Sixteen-free title aside, see below.

Side-chain replacements in a minibinder against a GyrI-like protein

The target was a GyrI-like small molecule binding domain-containing protein from Actinomycetota.

Target sequence: MKIVSGPEVVRRTEVPYVAFRDRVPFKGFATHTTAMHGELARWLKRHPVDVTGPQFLRLHVIDLSDRATVSVAVPVGSADAAAQVVEGDEDSRMVADVVPAGRYATLTYMNHGVKANLALTKWCAAQGHEIERLRDDTGNTFVARLETLLTDPAQEPRVARQVVRLDFKLVD

Starting binder sequence: MSKAERIERLFDRLMEAVERLAPGSSADEVEAAWFYLYMLYDAGASSERIRRFLARMASGDSEIYRRLEELLE

This is the structural model for those sequences.
Amino acid sequence: MKIVSGPEVVRRTEVPYVAFRDRVPFKGFATHTTAMHGELARWLKRHPVDVTGPQFLRLHVIDLSDRATVSVAVPVGSADAAAQVVEGDEDSRMVADVVPAGRYATLTYMNHGVKANLALTKWCAAQGHEIERLRDDTGNTFVARLETLLTDPAQEPRVARQVVRLDFKLVD
Amino acid sequence: MSKAERIERLFDRLMEAVERLAPGSSADEVEAAWFYLYMLYDAGASSERIRRFLARMASGDSEIYRRLEELLE
Repeated sequence: MKIVSGPEVVRRTEVPYVAFRDRVPFKGFATHTTAMHGELARWLKRHPVDVTGPQFLRLHVIDLSDRATVSVAVPVGSADAAAQVVEGDEDSRMVADVVPAGRYATLTYMNHGVKANLALTKWCAAQGHEIERLRDDTGNTFVARLETLLTDPAQEPRVARQVVRLDFKLVD
Repeated sequence: MSKAERIERLFDRLMEAVERLAPGSSADEVEAAWFYLYMLYDAGASSERIRRFLARMASGDSEIYRRLEELLE
């Protein structure tokens, strides 16, 4: 793992997005989510949406059933336009949603995403930064936990050269 | 569910995931164990307890332990 920048705390603005949302098994997680990123890229070619940044993955839930709930997403300029496109789309997996504004712990890395996720989690604990979660019975539901692909996999296919930004929403 | 109960159930799930691994297991097969290791740290389980648990479950298989230990560093 190579740290490109961070860890640090930043304030971020609200980000509307469109996404494929699904429950993905822990076994083969990277393969499944890579396929979802490709599926979203193909969907965007057929649907004129105002894309404002790179694709990202939002991790919603990690539960005890060997599955994670994720959104593979792209940010957009208008939540209303995105909602209308998604509502009219026959693919029920497509959603429109918003990443909340607020304080985020952030870390940008190359290679070894699992180690990077753990490093940022440990850093938050050591600094006294509380990662914000929903209080429910389903286990660990994050308010906003993101992995943003800062390099385009279509232009840089080598995984070890991918630059990824982690963002964990903190309790204000 | 209490923090302590969640940690104990996460160790049970980690045990199940590690028991399915063998030398030469694919990266996909190891990924489940990595998720439970991450969730243990995230839930506040001590690093020392996690390392001791992995050492016992590896049953002397240093390759499986090394592949999982990659996360601990």

All structures and binding effects described here came from computation, and none was measured.

Round 1. R13K+L72S was predicted to leave the complex about as stable as before. On the binder's first helix, Lys13 kept arginine's hydrogen bond to the backbone of target Leu64 and its salt bridge with target Asp66. On the fourth helix, Ser72 bonded to target Lys122 through its backbone, as leucine had, which needs no particular side chain. The starting design remained the baseline.

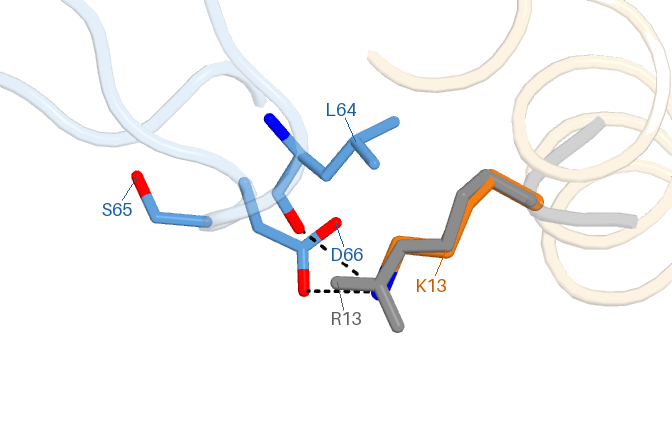
R13K beside target Leu64, Ser65 and Asp66, with the old side chain gray, the new one orange and target residues blue. Throughout, dashed lines are the polar contacts of just the one model drawn; the discussion ignores those that don't recur across predictions.

Round 2. The predicted affinity conferred by Y41R+D42Y fell far below that of the baseline. On the binder's second helix, Tyr41 had rested against target Leu118 and Lys122, while Asp42 had formed a salt bridge with target Arg133 and a hydrogen bond with target Asn140. The variant could not be placed reliably, so losing the ring, the charge or both may have been responsible.

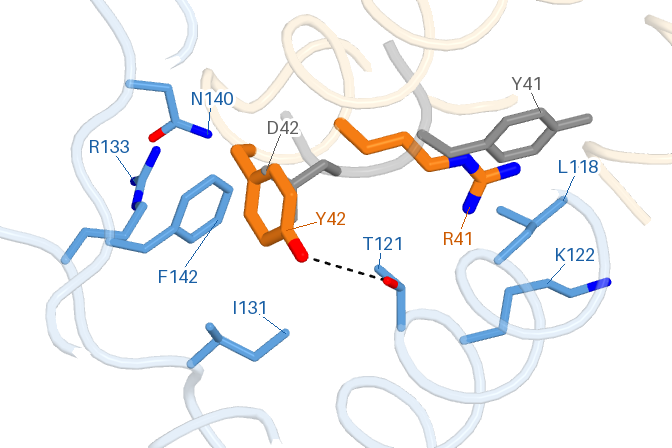
Y41R+D42Y near target Leu118, Lys122, Arg133 and Asn140.

Round 3. Set against the baseline, M15R came out better in predicted binding. Neither methionine nor arginine at this first-helix position touched the target consistently, so the contacts did not explain the gain. M15R was carried forward.

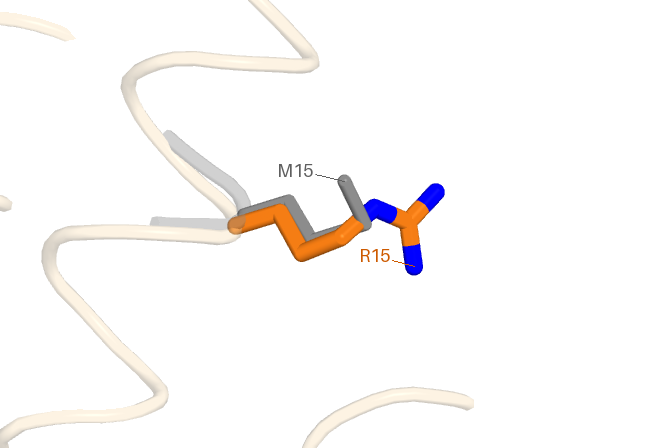
M15R, with no target residue close enough to be drawn.

Round 4. In the R6L+A32P variant, modelled recognition of the target was better. Binder Arg6 had lain against target Gly139, whereas Leu6 joined the first-helix residues around target Leu64. On the second helix, Pro32 settled against target Phe26 and Lys27, which alanine had only grazed. Both replacements plausibly improved nonpolar packing on the target's loops, though neither was tested alone. Both entered the baseline.

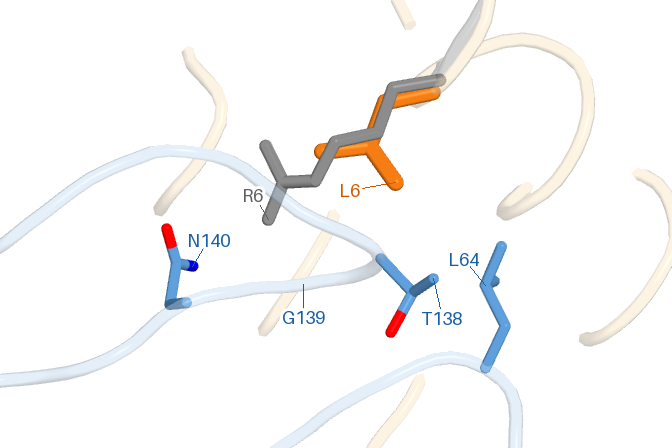
R6L near target Leu64, Thr138, Gly139 and Asn140.

Round 5. With E70D, the binder was predicted to hold the target about as firmly. Glu70, on its fourth helix, had only brushed target Lys115, and Asp70 made a backbone hydrogen bond to that residue. The added bond apparently counted for little, and the baseline kept Glu70.

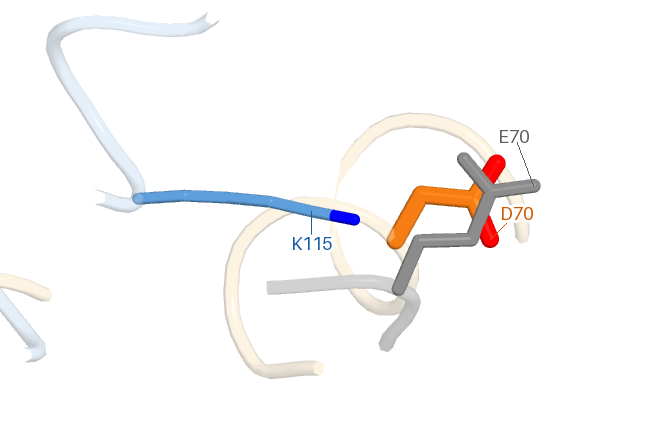
E70D beside target Lys115.

Round 6. The computed outcome of R9Y+P32Q+Y36W+D42N was a greatly destabilized complex. Binder Arg9 had touched target Leu64, and binder Tyr36 had packed against target Phe26 and Leu64 while hydrogen-bonding to target Asp66. The variant also gave up the newly gained proline and the charge facing target Arg133. No dependable arrangement emerged to show which loss mattered, and the set was dropped.

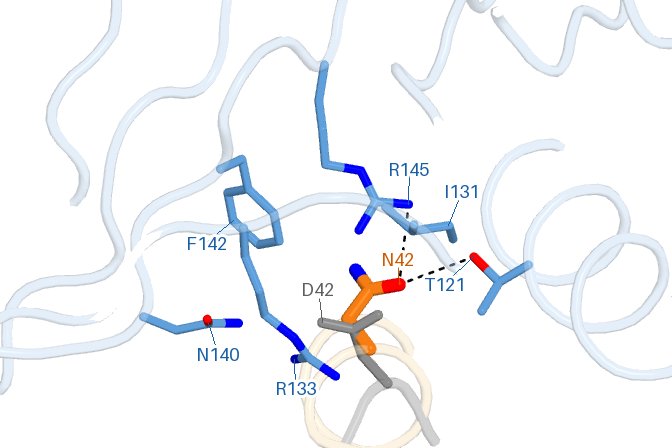
D42N near target Arg133, Asn140, Phe142 and Arg145.

Round 7. The affinity expected from D28L+P32I+F35M+D42E trailed the baseline's by a wide margin. Binder Asp28 had hydrogen-bonded to target Thr31, and binder Phe35 had nestled among target Phe26, Phe29 and Ile62. Keeping a negative charge at binder position 42 was not enough to preserve the complex in this combination. The new contacts were uncertain, and the baseline stood.

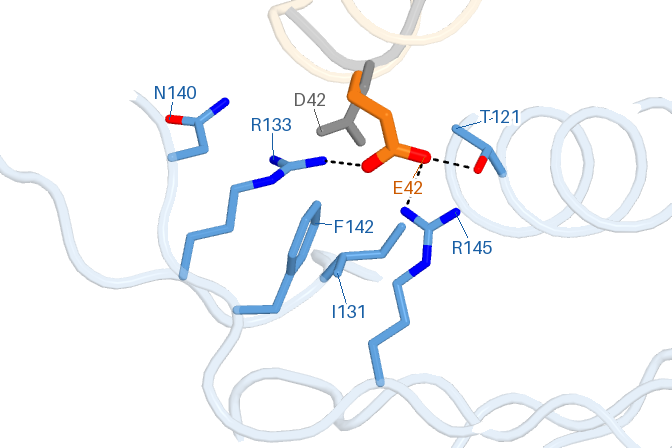
D42E near target Thr121, Arg133, Asn140 and Arg145.

Round 8. In the E31K+P32Q+Y36N+D42H variant, predicted recognition was far poorer. Binder Glu31 had hydrogen-bonded to the backbone of target Gly28, Phe29 and Ala30. A lysine side chain cannot accept such bonds, but the other three replacements also struck contact residues, and the binder's placement was too uncertain to separate their effects. None was kept.

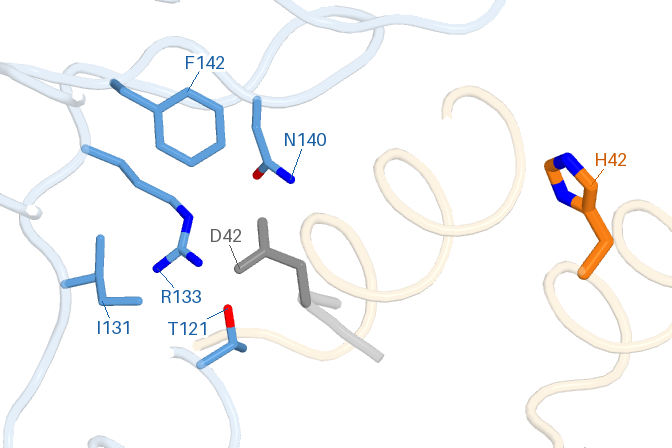
D42H, overlaid on the earlier design's pose, near target Arg133, Asn140 and Phe142.

Round 9. Compared with the baseline, L6Y+F35V+Y36R+L72Q was far worse in computed binding. Binder Leu6 had packed against target Leu64, while binder Leu72 had scarcely reached the target. Removing the neighboring rings of binder Phe35 and Tyr36, both in contact with target Phe26, was a plausible cause, though no reliable structure was available to check it. The variant was discarded.

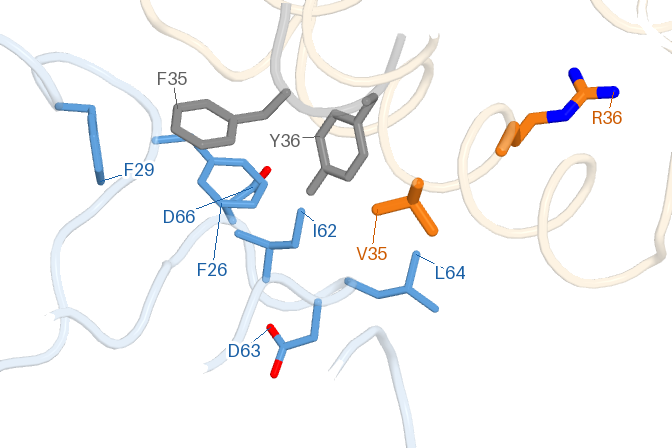
F35V+Y36R, overlaid on the earlier design's pose, near target Phe26, Phe29, Ile62 and Asp66.

Round 10. With L6E+D12E+W34T+L71A, the modelled binder held the target less firmly. Its Glu6 formed a salt bridge with target Arg135, but binder positions 6 and 10 both lost their packing on target Leu64. Binder Thr34 still met target Val114, as tryptophan had, and position 12 still made no steady contact. Binder Ala71 only skimmed target Val114 and Leu118, where leucine had packed. The new charge pair apparently did not repay the lost nonpolar contact, and the baseline was retained.

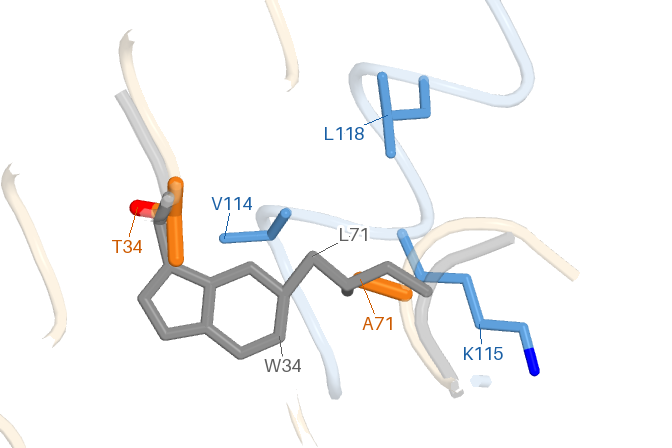
W34T+L71A beside target Val114, Lys115 and Leu118.

Round 11. Y36F was predicted to destabilize the complex severely. Without the hydroxyl, binder residue 36 lost its hydrogen bonds to the side chain and backbone of target Asp66, and its ring lay against target Phe26, Phe29 and Ile62. The binder shifted, and its Arg9 and Arg13 stopped packing on target Leu64. This single replacement suggested that the hydroxyl helped to position the binder, and Tyr36 stayed.

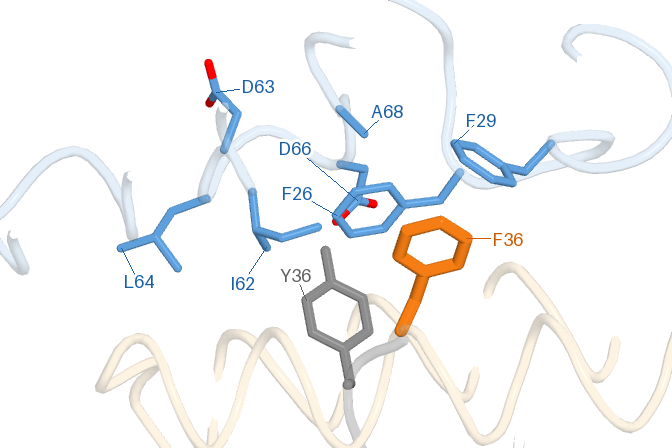
Y36F among target Phe26, Phe29, Ile62, Leu64 and Asp66.

Round 12. The computed affinity of D28H+P32W+F35V+Y36V lagged far behind that of the baseline. All four original residues had touched the target loop running from Phe26 to Phe29. Tryptophan may have crowded the proline's site while the valines left aromatic sites underfilled, but without a trustworthy model of the complex this remained conjecture. The set was rejected.

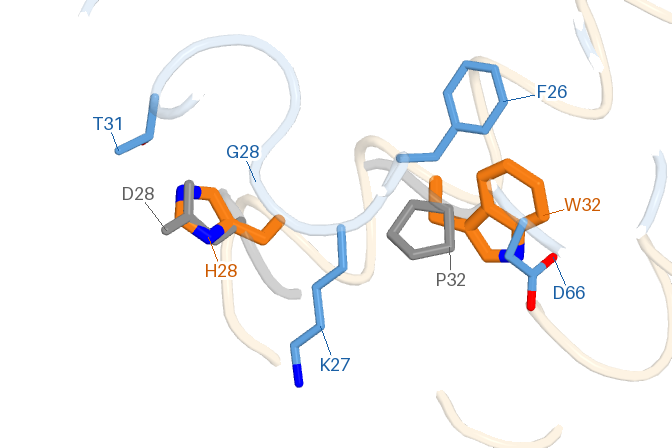
D28H+P32W near target Phe26, Lys27, Gly28 and Thr31.

Round 13. Relative to the baseline, L10F+F35W gave much worse predicted binding. Binder Phe10 lost leucine's contact with target Leu64. Binder Trp35 still touched target Phe29 but exchanged target Phe26 and Ile62 for Gly113 and Val114. The binder moved, and its Leu6 and Asp28 lost their contacts too. One or both larger side chains probably fitted poorly, and neither was adopted.

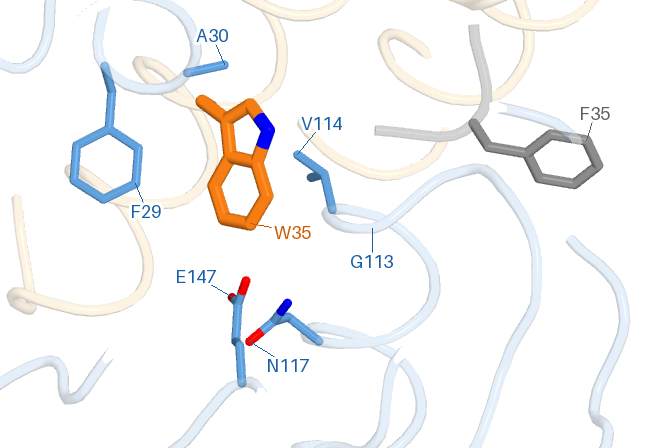
F35W, with the old binder overlaid on the new pose, near target Phe29, Gly113 and Val114.

Round 14. In the Y36F+Y38F variant, recognition was computed to be poorer. Binder Phe36 again lacked the hydrogen bonds to target Asp66. Binder Phe38 lost tyrosine's bonds to target Thr121 and Arg145 and packed only on target Asn117. The setback was milder than with Y36F alone, for reasons the contacts did not settle, so no separate cost could be assigned to Y38F. The baseline kept both tyrosines.

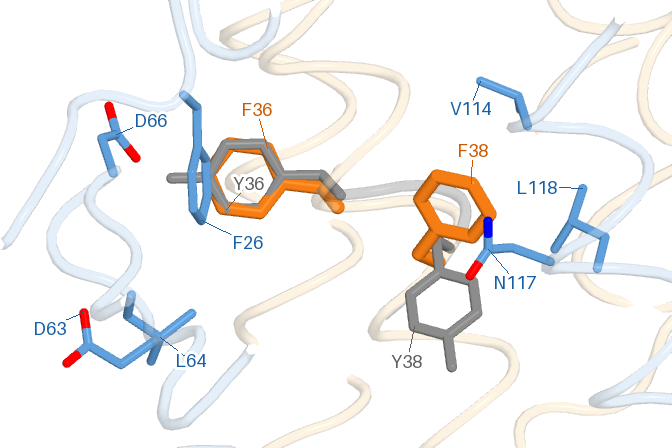
Y36F+Y38F near target Phe26, Asp66, Asn117 and Leu118.

Round 15. With R13K+A27N+W34Y+L71A, the binder was expected to hold the target more firmly. Its Lys13 made a salt bridge with target Asp66, which Arg13 had made at the start but lacked in the current baseline. Binder Tyr34 preserved aromatic packing on target Val114, while binder Asn27 made no lasting contact and Ala71 gave up most of leucine's packing. Elsewhere, binder Tyr41 gained contact with target Thr121. R13K had appeared in a neutral round and L71A in a losing one, so the credit belonged to the combination, and all four were carried forward.

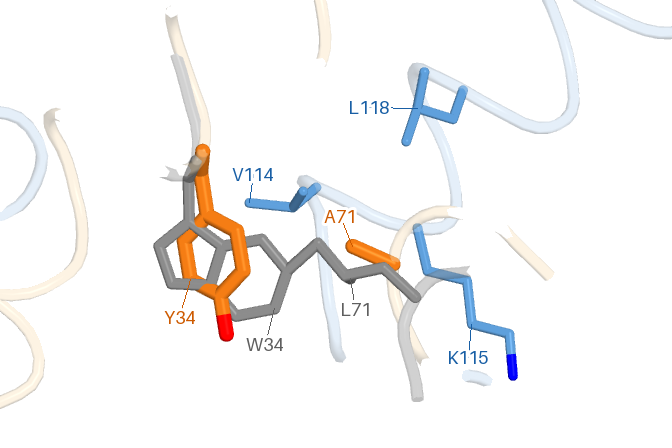
W34Y+L71A beside target Val114, Lys115 and Leu118.

Round 16. The predicted outcome of E31L was a less stable complex. Binder Leu31 lay against target Phe29 and Ala30 but could not reproduce glutamate's hydrogen bonds to the target backbone there. Nonpolar contact seemed a poor substitute for those bonds, and Glu31 was retained.

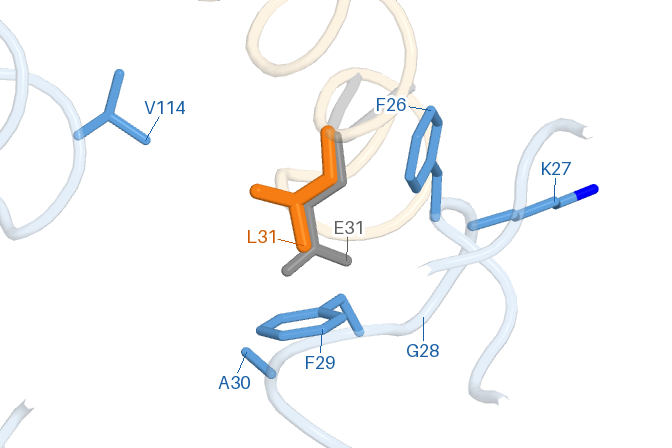
E31L near target Gly28, Phe29 and Ala30.

The best design was that of round 15, carrying R6L+R13K+M15R+A27N+A32P+W34Y+L71A. Its interface was modelled with confidence, and its predicted binding was far better than that of the starting design.

Final binder sequence: MSKAELIERLFDKLREAVERLAPGSSNDEVEPAYFYLYMLYDAGASSERIRRFLARMASGDSEIYRRLEEALE

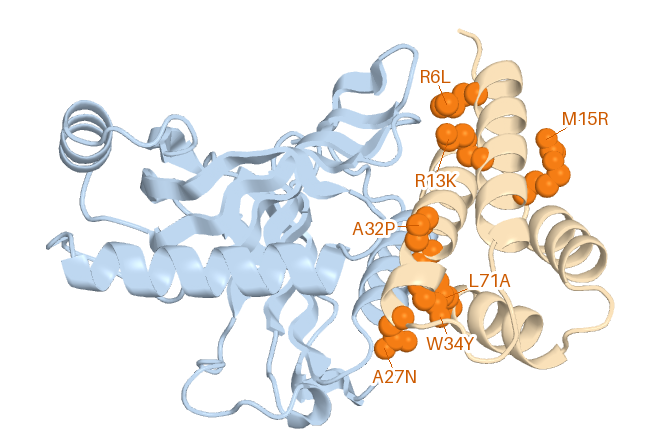
The final complex, with the target pale blue, the binder pale orange and side chains that differ from the start as orange spheres.

The predictions favored a binder whose second helix combined close packing with well-placed polar groups. The clearest evidence, from single replacements, supported binder Tyr36 bonding to target Asp66 and binder Glu31 bonding to the target backbone from Gly28 to Ala30. Combined replacements pointed to a compact Pro32 and an aromatic Phe35 against target Phe26, an aromatic residue at binder position 34 against target Val114, and binder Tyr41 against target Leu118. Binder Tyr38 and Asp42 supplied polar partners for target Arg145 and Arg133, respectively. Every variant lacking Asp42 fared far worse, although it was never replaced alone.

On the binder's first helix, the predictions favored leucines at positions 6 and 10 around target Leu64, a positive side chain at 13 near target Asp66, and Arg15 despite its lack of steady contact. Binder positions 70 to 72 appeared more tolerant. The changes to avoid were removing the hydrogen-bonding groups at binder positions 31 and 36, enlarging positions 10 and 35 together, and replacing several of the second helix's contact residues at once.